# Nanobody design against a helical surface of a SpoVT-AbrB domain-containing protein

An arginine, long and positively charged, projects from a helix of the target, a SpoVT-AbrB domain-containing protein from the Parcubacteria group. A nanobody is edited against this protein in steps, each made on the current lead and compared with it. All structures and outcomes are computational predictions, and none has been tested in the laboratory.

Target sequence: MLKIRKLQYIGKQYLLNVPVEIIKEAKFKKGDYLEIMQGQNSNFSIRKIAENDTPRVKVTLESLKNEAVALAGLINALRSALPSAEFSFRLAQFSHVQAKIRKLEKKK

Starting nanobody: QVQLVESGGGLAKPGGSLRLSCVATGTIYDDNNMGWYRQAPGKDRELVAEIFWFGTILYADSVKGRFTISRDDAKNAVYLQMSDLKSEDTAVYYCNIFSVSAPGPRPGYGNYWGQGTRVTVSS

Predicted complex (target, then binder):
Amino acid sequence: MLKIRKLQYIGKQYLLNVPVEIIKEAKFKKGDYLEIMQGQNSNFSIRKIAENDTPRVKVTLESLKNEAVALAGLINALRSALPSAEFSFRLAQFSHVQAKIRKLEKKK
Amino acid sequence: QVQLVESGGGLAKPGGSLRLSCVATGTIYDDNNMGWYRQAPGKDRELVAEIFWFGTILYADSVKGRFTISRDDAKNAVYLQMSDLKSEDTAVYYCNIFSVSAPGPRPGYGNYWGQGTRVTVSS
Repeated sequence: MLKIRKLQYIGKQYLLNVPVEIIKEAKFKKGDYLEIMQGQNSNFSIRKIAENDTPRVKVTLESLKNEAVALAGLINALRSALPSAEFSFRLAQFSHVQAKIRKLEKKK
Repeated sequence: QVQLVESGGGLAKPGGSLRLSCVATGTIYDDNNMGWYRQAPGKDRELVAEIFWFGTILYADSVKGRFTISRDDAKNAVYLQMSDLKSEDTAVYYCNIFSVSAPGPRPGYGNYWGQGTRVTVSS
């Protein structure tokens, strides 16, 4: 059955009321970070992302240190330009990566 | 509560030197990243130099070979020795300390910024 909603424009923002059934099927929760990705034919898609995800390739102490340096650069670049969800997300990633580095350094 | 107190800014001539200091007051946790950022009028804040708690040091390309970052963990202090100053170095310089081990309910706890110290390089 089609789920039809009208796009709203409020406070200089576009808003879409997503039916709860779609949210539950996608297993999204209040507070989740979502990435919006441009698709084909004037479409876009939405997926959940997590600030504590690691790459699926083998994670090493050196790769984690390199990622922490890269995240510091992103955080600095975003600081002045954006409110916030992306800035908050990159800060959370940075914290998680550094926590993993700390754990590995202690195992020595 | 943590406050960062910056000092050492001021007026310099091209080719001159300044030493910036930043000291944290209050309780800071272990494993601190410490760094200096700067913002010129009309531009975004940019990294100048950072020391990570794991020992890696990062410099902006524009300051490599001229600036040296150092830290004193016993004093919770970070320093920026600036040499061979150029007019392009004119900016407000901000100290940053990120305490990686700080407990908190949200990402970004333990990330502290100073109020900034002005550096002006002019002939």

Residues are numbered sequentially along each chain, without an antibody numbering scheme. All replacements are in the binder.

## The CDR2 region

Step 1 makes the CDR2 replacements F52L+F54I. Neither phenylalanine has assignable contacts, because the starting design cannot be placed reliably on the target. The variant is a poorer predicted binder and is set aside. Its placement is also uncertain, so contacts cannot explain the result.

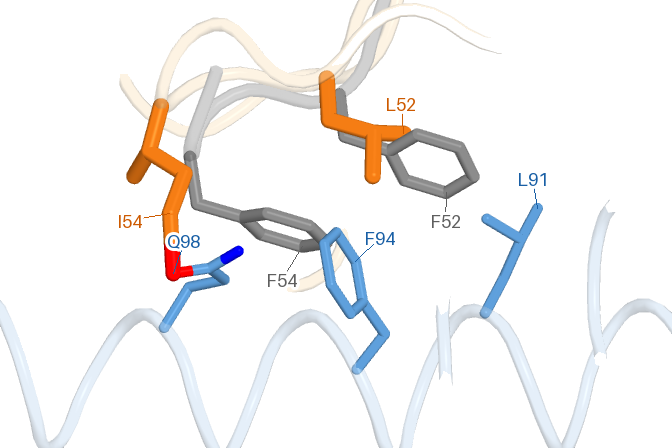
Binder replacements F52L+F54I with target L91, F94 and Q98, the old binder overlaid on the new pose, with old side chains gray, new ones orange and target residues blue. Dashes in these pictures mark polar contacts in a single prediction; some don't hold up in repeat predictions, and the text doesn't count them.

Step 2, F54I+F98L, exchanges phenylalanines in CDR2 and CDR3, both without known partners, for branched aliphatic residues. This too is a poorer predicted binder than the start. No dependable pose emerges, and the two effects cannot be separated.

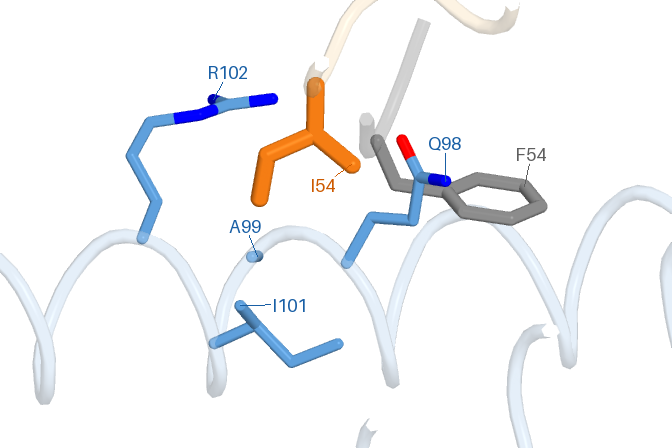
Binder F54I with target Q98, A99, I101 and R102, the old binder overlaid on the new pose.

Step 3, T56V, swaps a hydroxyl for a methyl group at a CDR2 position whose contacts are likewise undefined. The result is a poorer predicted binder, leaving the start as the current lead. The pose stays unresolved and offers no explanation.

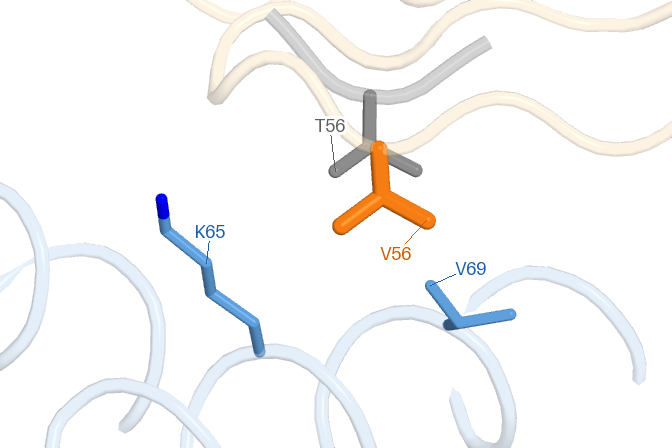
Binder T56V with target K65 and V69.

## CDR3 alongside CDR2

Step 4 introduces Y109F+N111D in CDR3, where neither original residue has an assignable partner. The variant is a far better predicted binder and becomes the current lead, carrying both replacements forward. The nanobody now has a defined pose: F109 lies against target I75, R79, F87 and L91, and D111 forms a salt bridge with target R79. A ring without a hydroxyl plausibly suits this largely nonpolar patch, while the carboxylate complements the arginine. This step alone cannot divide the credit.

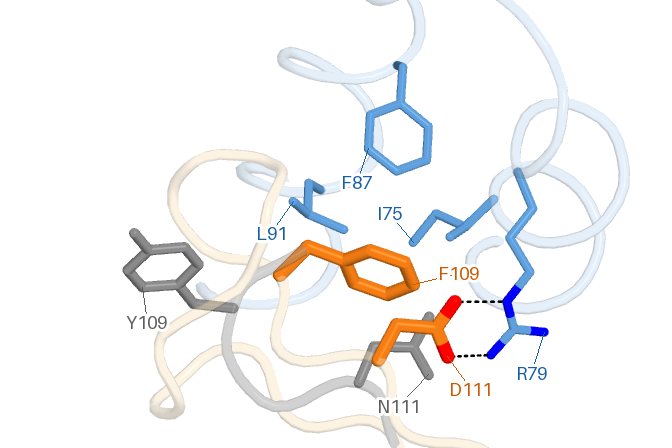
Binder Y109F+N111D with target I75, R79, F87 and L91, the old binder overlaid on the new pose.

Step 5 is F54L+R106I. In the current lead, F54 rests against target K65, A68 and I101 and makes a backbone hydrogen bond to K65. R106, in CDR3, touches target F87 and hydrogen-bonds to the backbone of target R79 and A81. The pair yields a far poorer predicted binder, which can no longer be placed reliably. Loss of the aromatic ring, the arginine or both could be responsible.

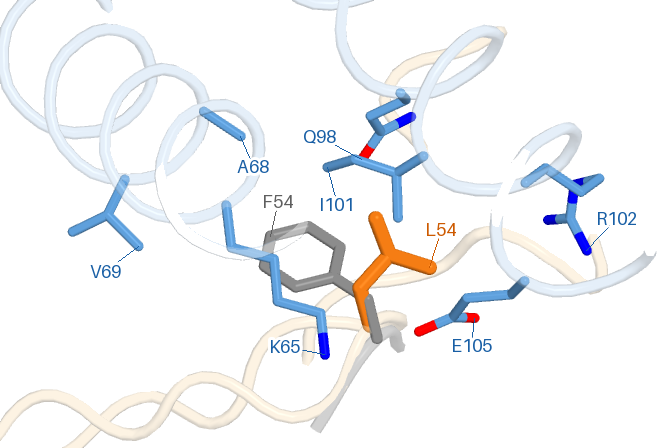
Binder F54L overlaid on the earlier pose, with target residues including K65, A68, V69 and I101.

Step 6, R106K, changes only that arginine, keeping a positive charge at the position that meets target R79, A81 and F87. Predicted binding is about the same, and the current lead keeps R106. The lysine makes no persistent target contact, so the arginine's contacts appear dispensable. This casts suspicion on F54L in step 5, although isoleucine at 106 also removes a charge that lysine retains.

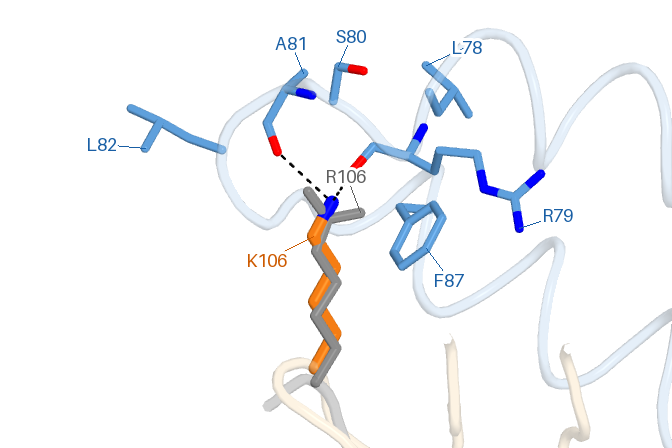
Binder R106K with target L78, R79, S80, A81, L82 and F87.

Step 7, F54T+F109N, puts small polar residues in place of the ring on target K65, A68 and I101 and the ring on target I75, R79, F87 and L91. The variant is a much poorer predicted binder. It adopts a different pose, with T54 against target Q98 and N109 lacking a regular partner. Neither side chain is likely to cover nonpolar surface as phenylalanine does, though their separate costs are unknown.

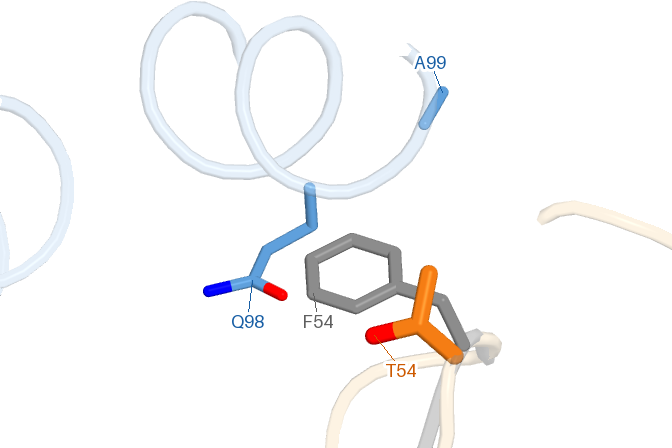
Binder F54T with target Q98 and A99, the old binder overlaid on the new pose.

Step 8, N96P, replaces an asparagine at the base of CDR3 that hydrogen-bonds to target R79. This single change gives a far poorer predicted binder. P96 makes no lasting contact and the pose shifts. Binder Y37 loses its hydrogen bond to target R79, F54 loses its backbone bond to target K65, and the salt bridge to target R102 passes from binder D30 to D31. Proline removes the side-chain amide and constrains the backbone, either of which might unsettle the interface.

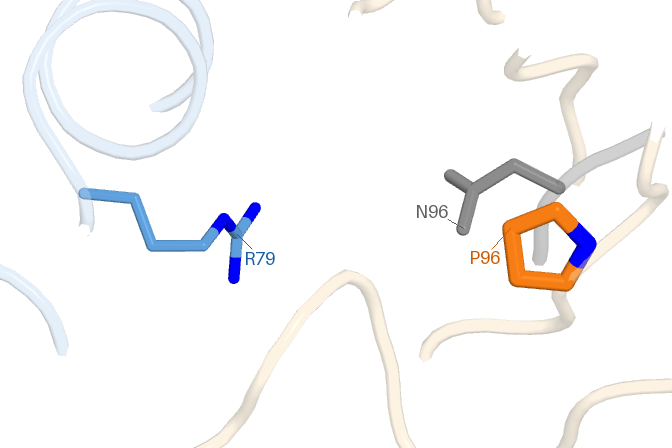
Binder N96P with target R79.

Step 9 combines T56W+F109D. T56 lies against target V69, while F109 covers the patch around target I75, F87 and L91. A far poorer predicted binder results, with no trustworthy pose. Aspartate is probably ill suited to that nonpolar patch despite the nearby target R79, and tryptophan may crowd the CDR2 contact, but neither effect is isolated.

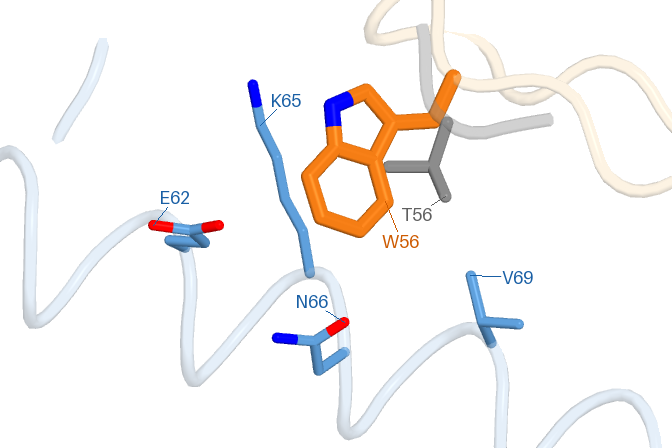
Binder T56W with target E62, K65, N66 and V69.

Step 10, L58T+F98G, shrinks a CDR2 leucine that touches target V69 and a CDR3 phenylalanine that touches target F94. The design is a much poorer predicted binder. T58 only grazes V69, and G98 has no stable contact. In the shifted pose, binder Y37 loses its bond to target R79, W53 leaves target Q98, and D31 again takes over from D30 at target R102. Lost hydrophobic bulk is a likely cause, and glycine may also loosen CDR3.

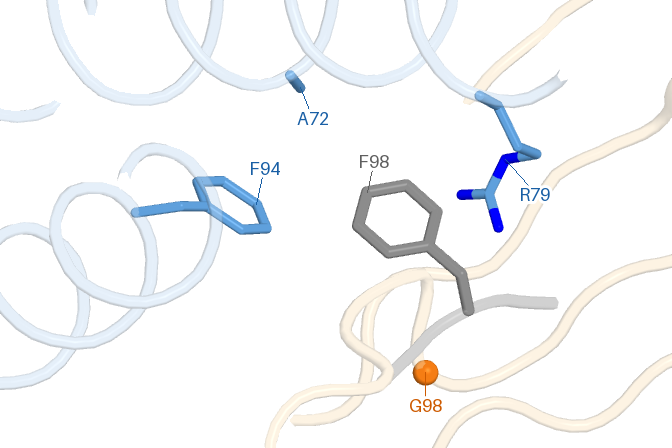
Binder F98G with target A72, R79 and F94.

Step 11 makes F54S alone, removing the ring that meets target K65, A68 and I101. The variant is a far poorer predicted binder, and its position on the target becomes uncertain. Here the loss belongs to position 54. Serine is presumably too small and polar to span the lysine's aliphatic stem and the neighboring hydrophobic residues.

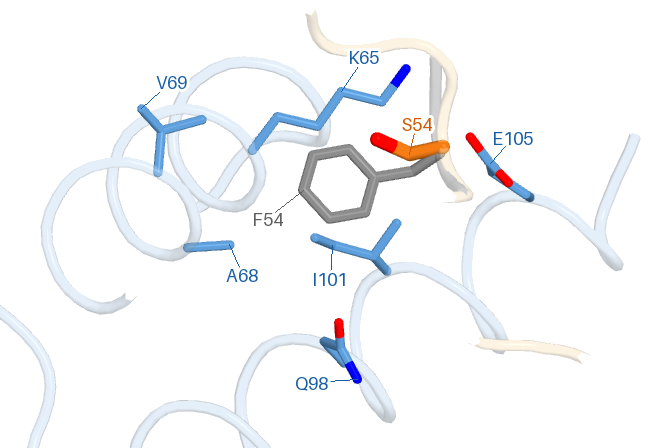
Binder F54S overlaid on the earlier pose, with target residues including K65, A68, V69 and I101.

Step 12, F109R, changes only the ring seated among target I75, R79, F87 and L91. It produces a far poorer predicted binder with no reliable placement. A positive charge here would face both nonpolar side chains and the target's own arginine, which supports the inference that this site prefers an uncharged, hydrophobic group.

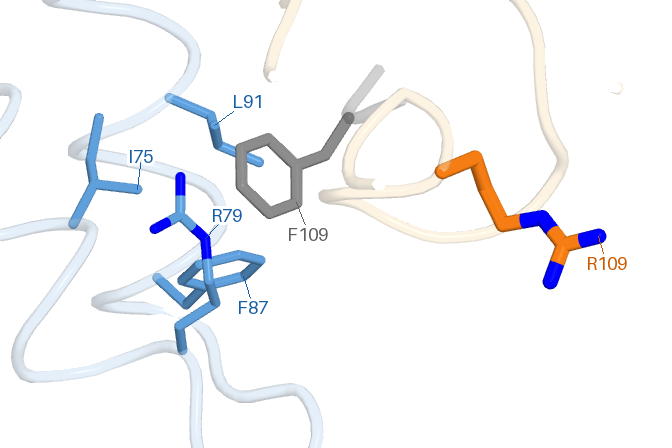
Binder F109R with target I75, R79, F87 and L91.

Step 13, T56D+D111E, puts a charge at the contact with target V69 and lengthens the acid paired with target R79. The outcome is a much poorer predicted binder. E111 retains the salt bridge, but D56 only brushes target K65 and V69, and the pose moves. Binder W53 leaves target Q98, and the hydrogen bonds from F54 to target K65 and N96 to target R79 disappear. New contacts, from binder D31 to target R102 and D44 to target S80, evidently do not compensate. Either a carboxylate beside valine or the longer reach of glutamate may displace the nanobody.

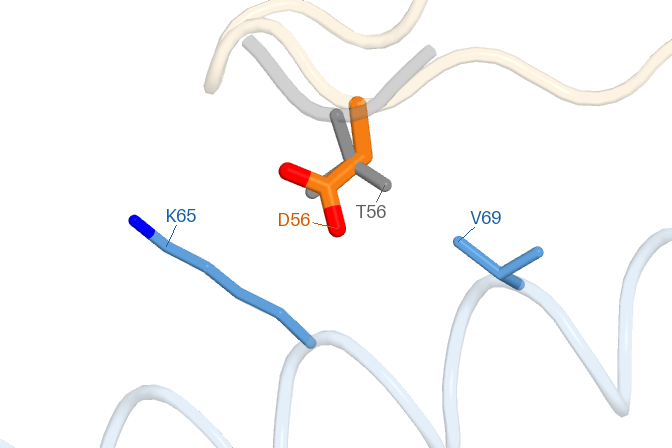
Binder T56D with target K65 and V69.

## CDR1 and the contacts at target V69 and R79

Step 14, Y29S, replaces a CDR1 tyrosine that has no persistent contact with the target. The variant is a better predicted binder and becomes the current lead, adding Y29S to Y109F+N111D. S29 has no regular partner either, and the changes appear elsewhere. In CDR3, V100 gains a backbone hydrogen bond to target Q98, as do S101 and A102 to target S95. Meanwhile, binder D30 loses its salt bridge to target R102, N33 its hydrogen bond to target Q98, and F52 its contact with target F94. The smaller residue may let the loops settle differently, but no direct contact explains the gain.

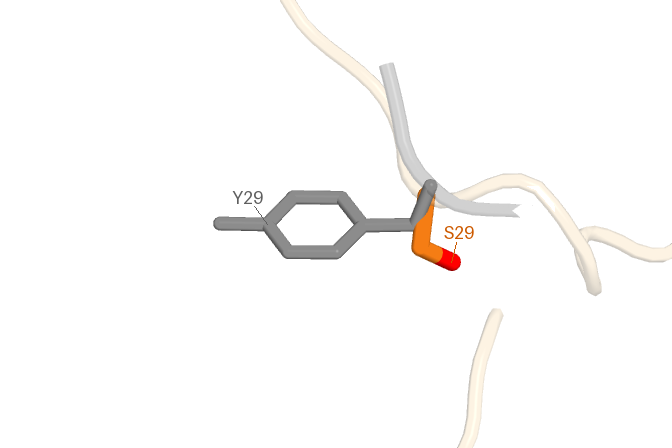
Binder Y29S, with no target residue near enough to be drawn.

Step 15 is D30I+F52S. D30 now only skims target R102, whereas F52 sits against target V69 and A72. The pair makes a far poorer predicted binder, without a dependable pose. Removing the ring from these small nonpolar residues is a plausible cause, although D30I may contribute.

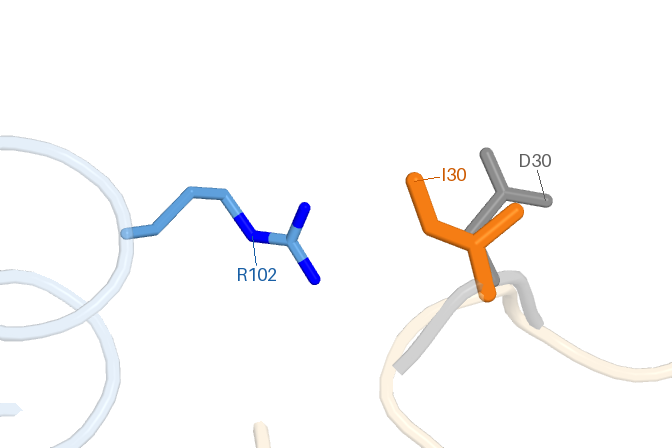
Binder D30I overlaid on the earlier pose, with target R102.

Step 16, L58K+D111N, alters the leucine on target V69 and the aspartate paired with target R79. This is a poorer predicted binder, and neither replacement is kept. K58 still lies against V69, while N111 makes a hydrogen bond to R79 in place of the salt bridge. Binder Y37 loses its bonds to target N76 and R79, and F54 loses contact with target V69. Weaker charge pairing could explain the decline, as could a lysine beside a nonpolar residue.

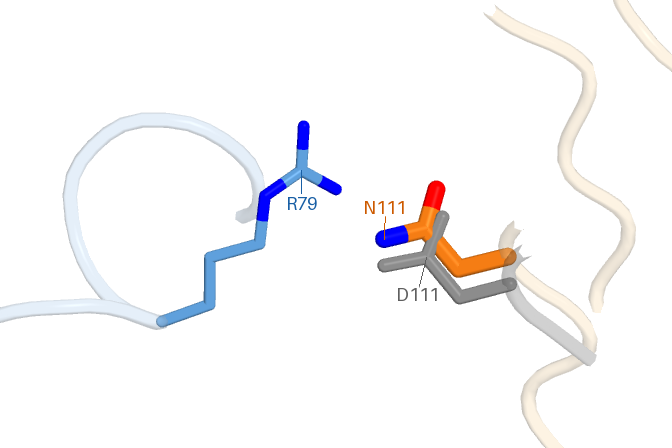
Binder D111N with target R79.

## The whole interface

The best design overall carries Y29S+Y109F+N111D. It is a far better predicted binder than the start, and its interface is modelled with moderate confidence.

Final nanobody: QVQLVESGGGLAKPGGSLRLSCVATGTISDDNNMGWYRQAPGKDRELVAEIFWFGTILYADSVKGRFTISRDDAKNAVYLQMSDLKSEDTAVYYCNIFSVSAPGPRPGFGDYWGQGTRVTVSS

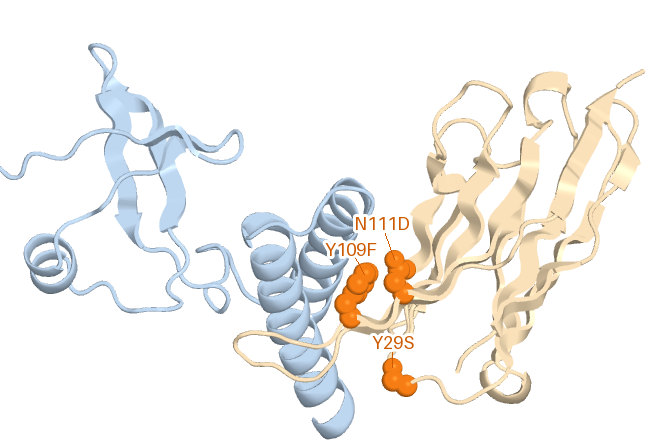
The final complex, with the target pale blue, the binder pale orange and side chains that differ from the start as orange spheres.

The predictions favor hydrophobic cover on both nonpolar patches of this target. Binder F109 occupies the patch of target I75, F87 and L91, and binder F54 that of target K65, A68, V69 and I101. Single replacements support phenylalanine at both positions. Binder F52, T56 and L58 add uncharged packing around target V69, though the evidence for them in this pose comes from paired replacements.

At target R79, the predictions favor polar partners: an aspartate at binder position 111, with hydrogen bonds from N96 and framework Y37. Further modelled contacts, never edited directly, place binder W113 against target R79, W53 against target Q98, I101 and R102, and the CDR3 backbone along target S95 and Q98. Away from direct contact, serine is preferred to tyrosine at binder position 29, and position 106 accepts lysine as well as arginine.

The computed outcomes argue against small polar residues at binder position 54, charged or polar residues at 109, and proline at 96. Less directly, they also disfavor shrinking binder F52 or F98, placing charges beside target V69, and lengthening or neutralizing the aspartate that meets target R79.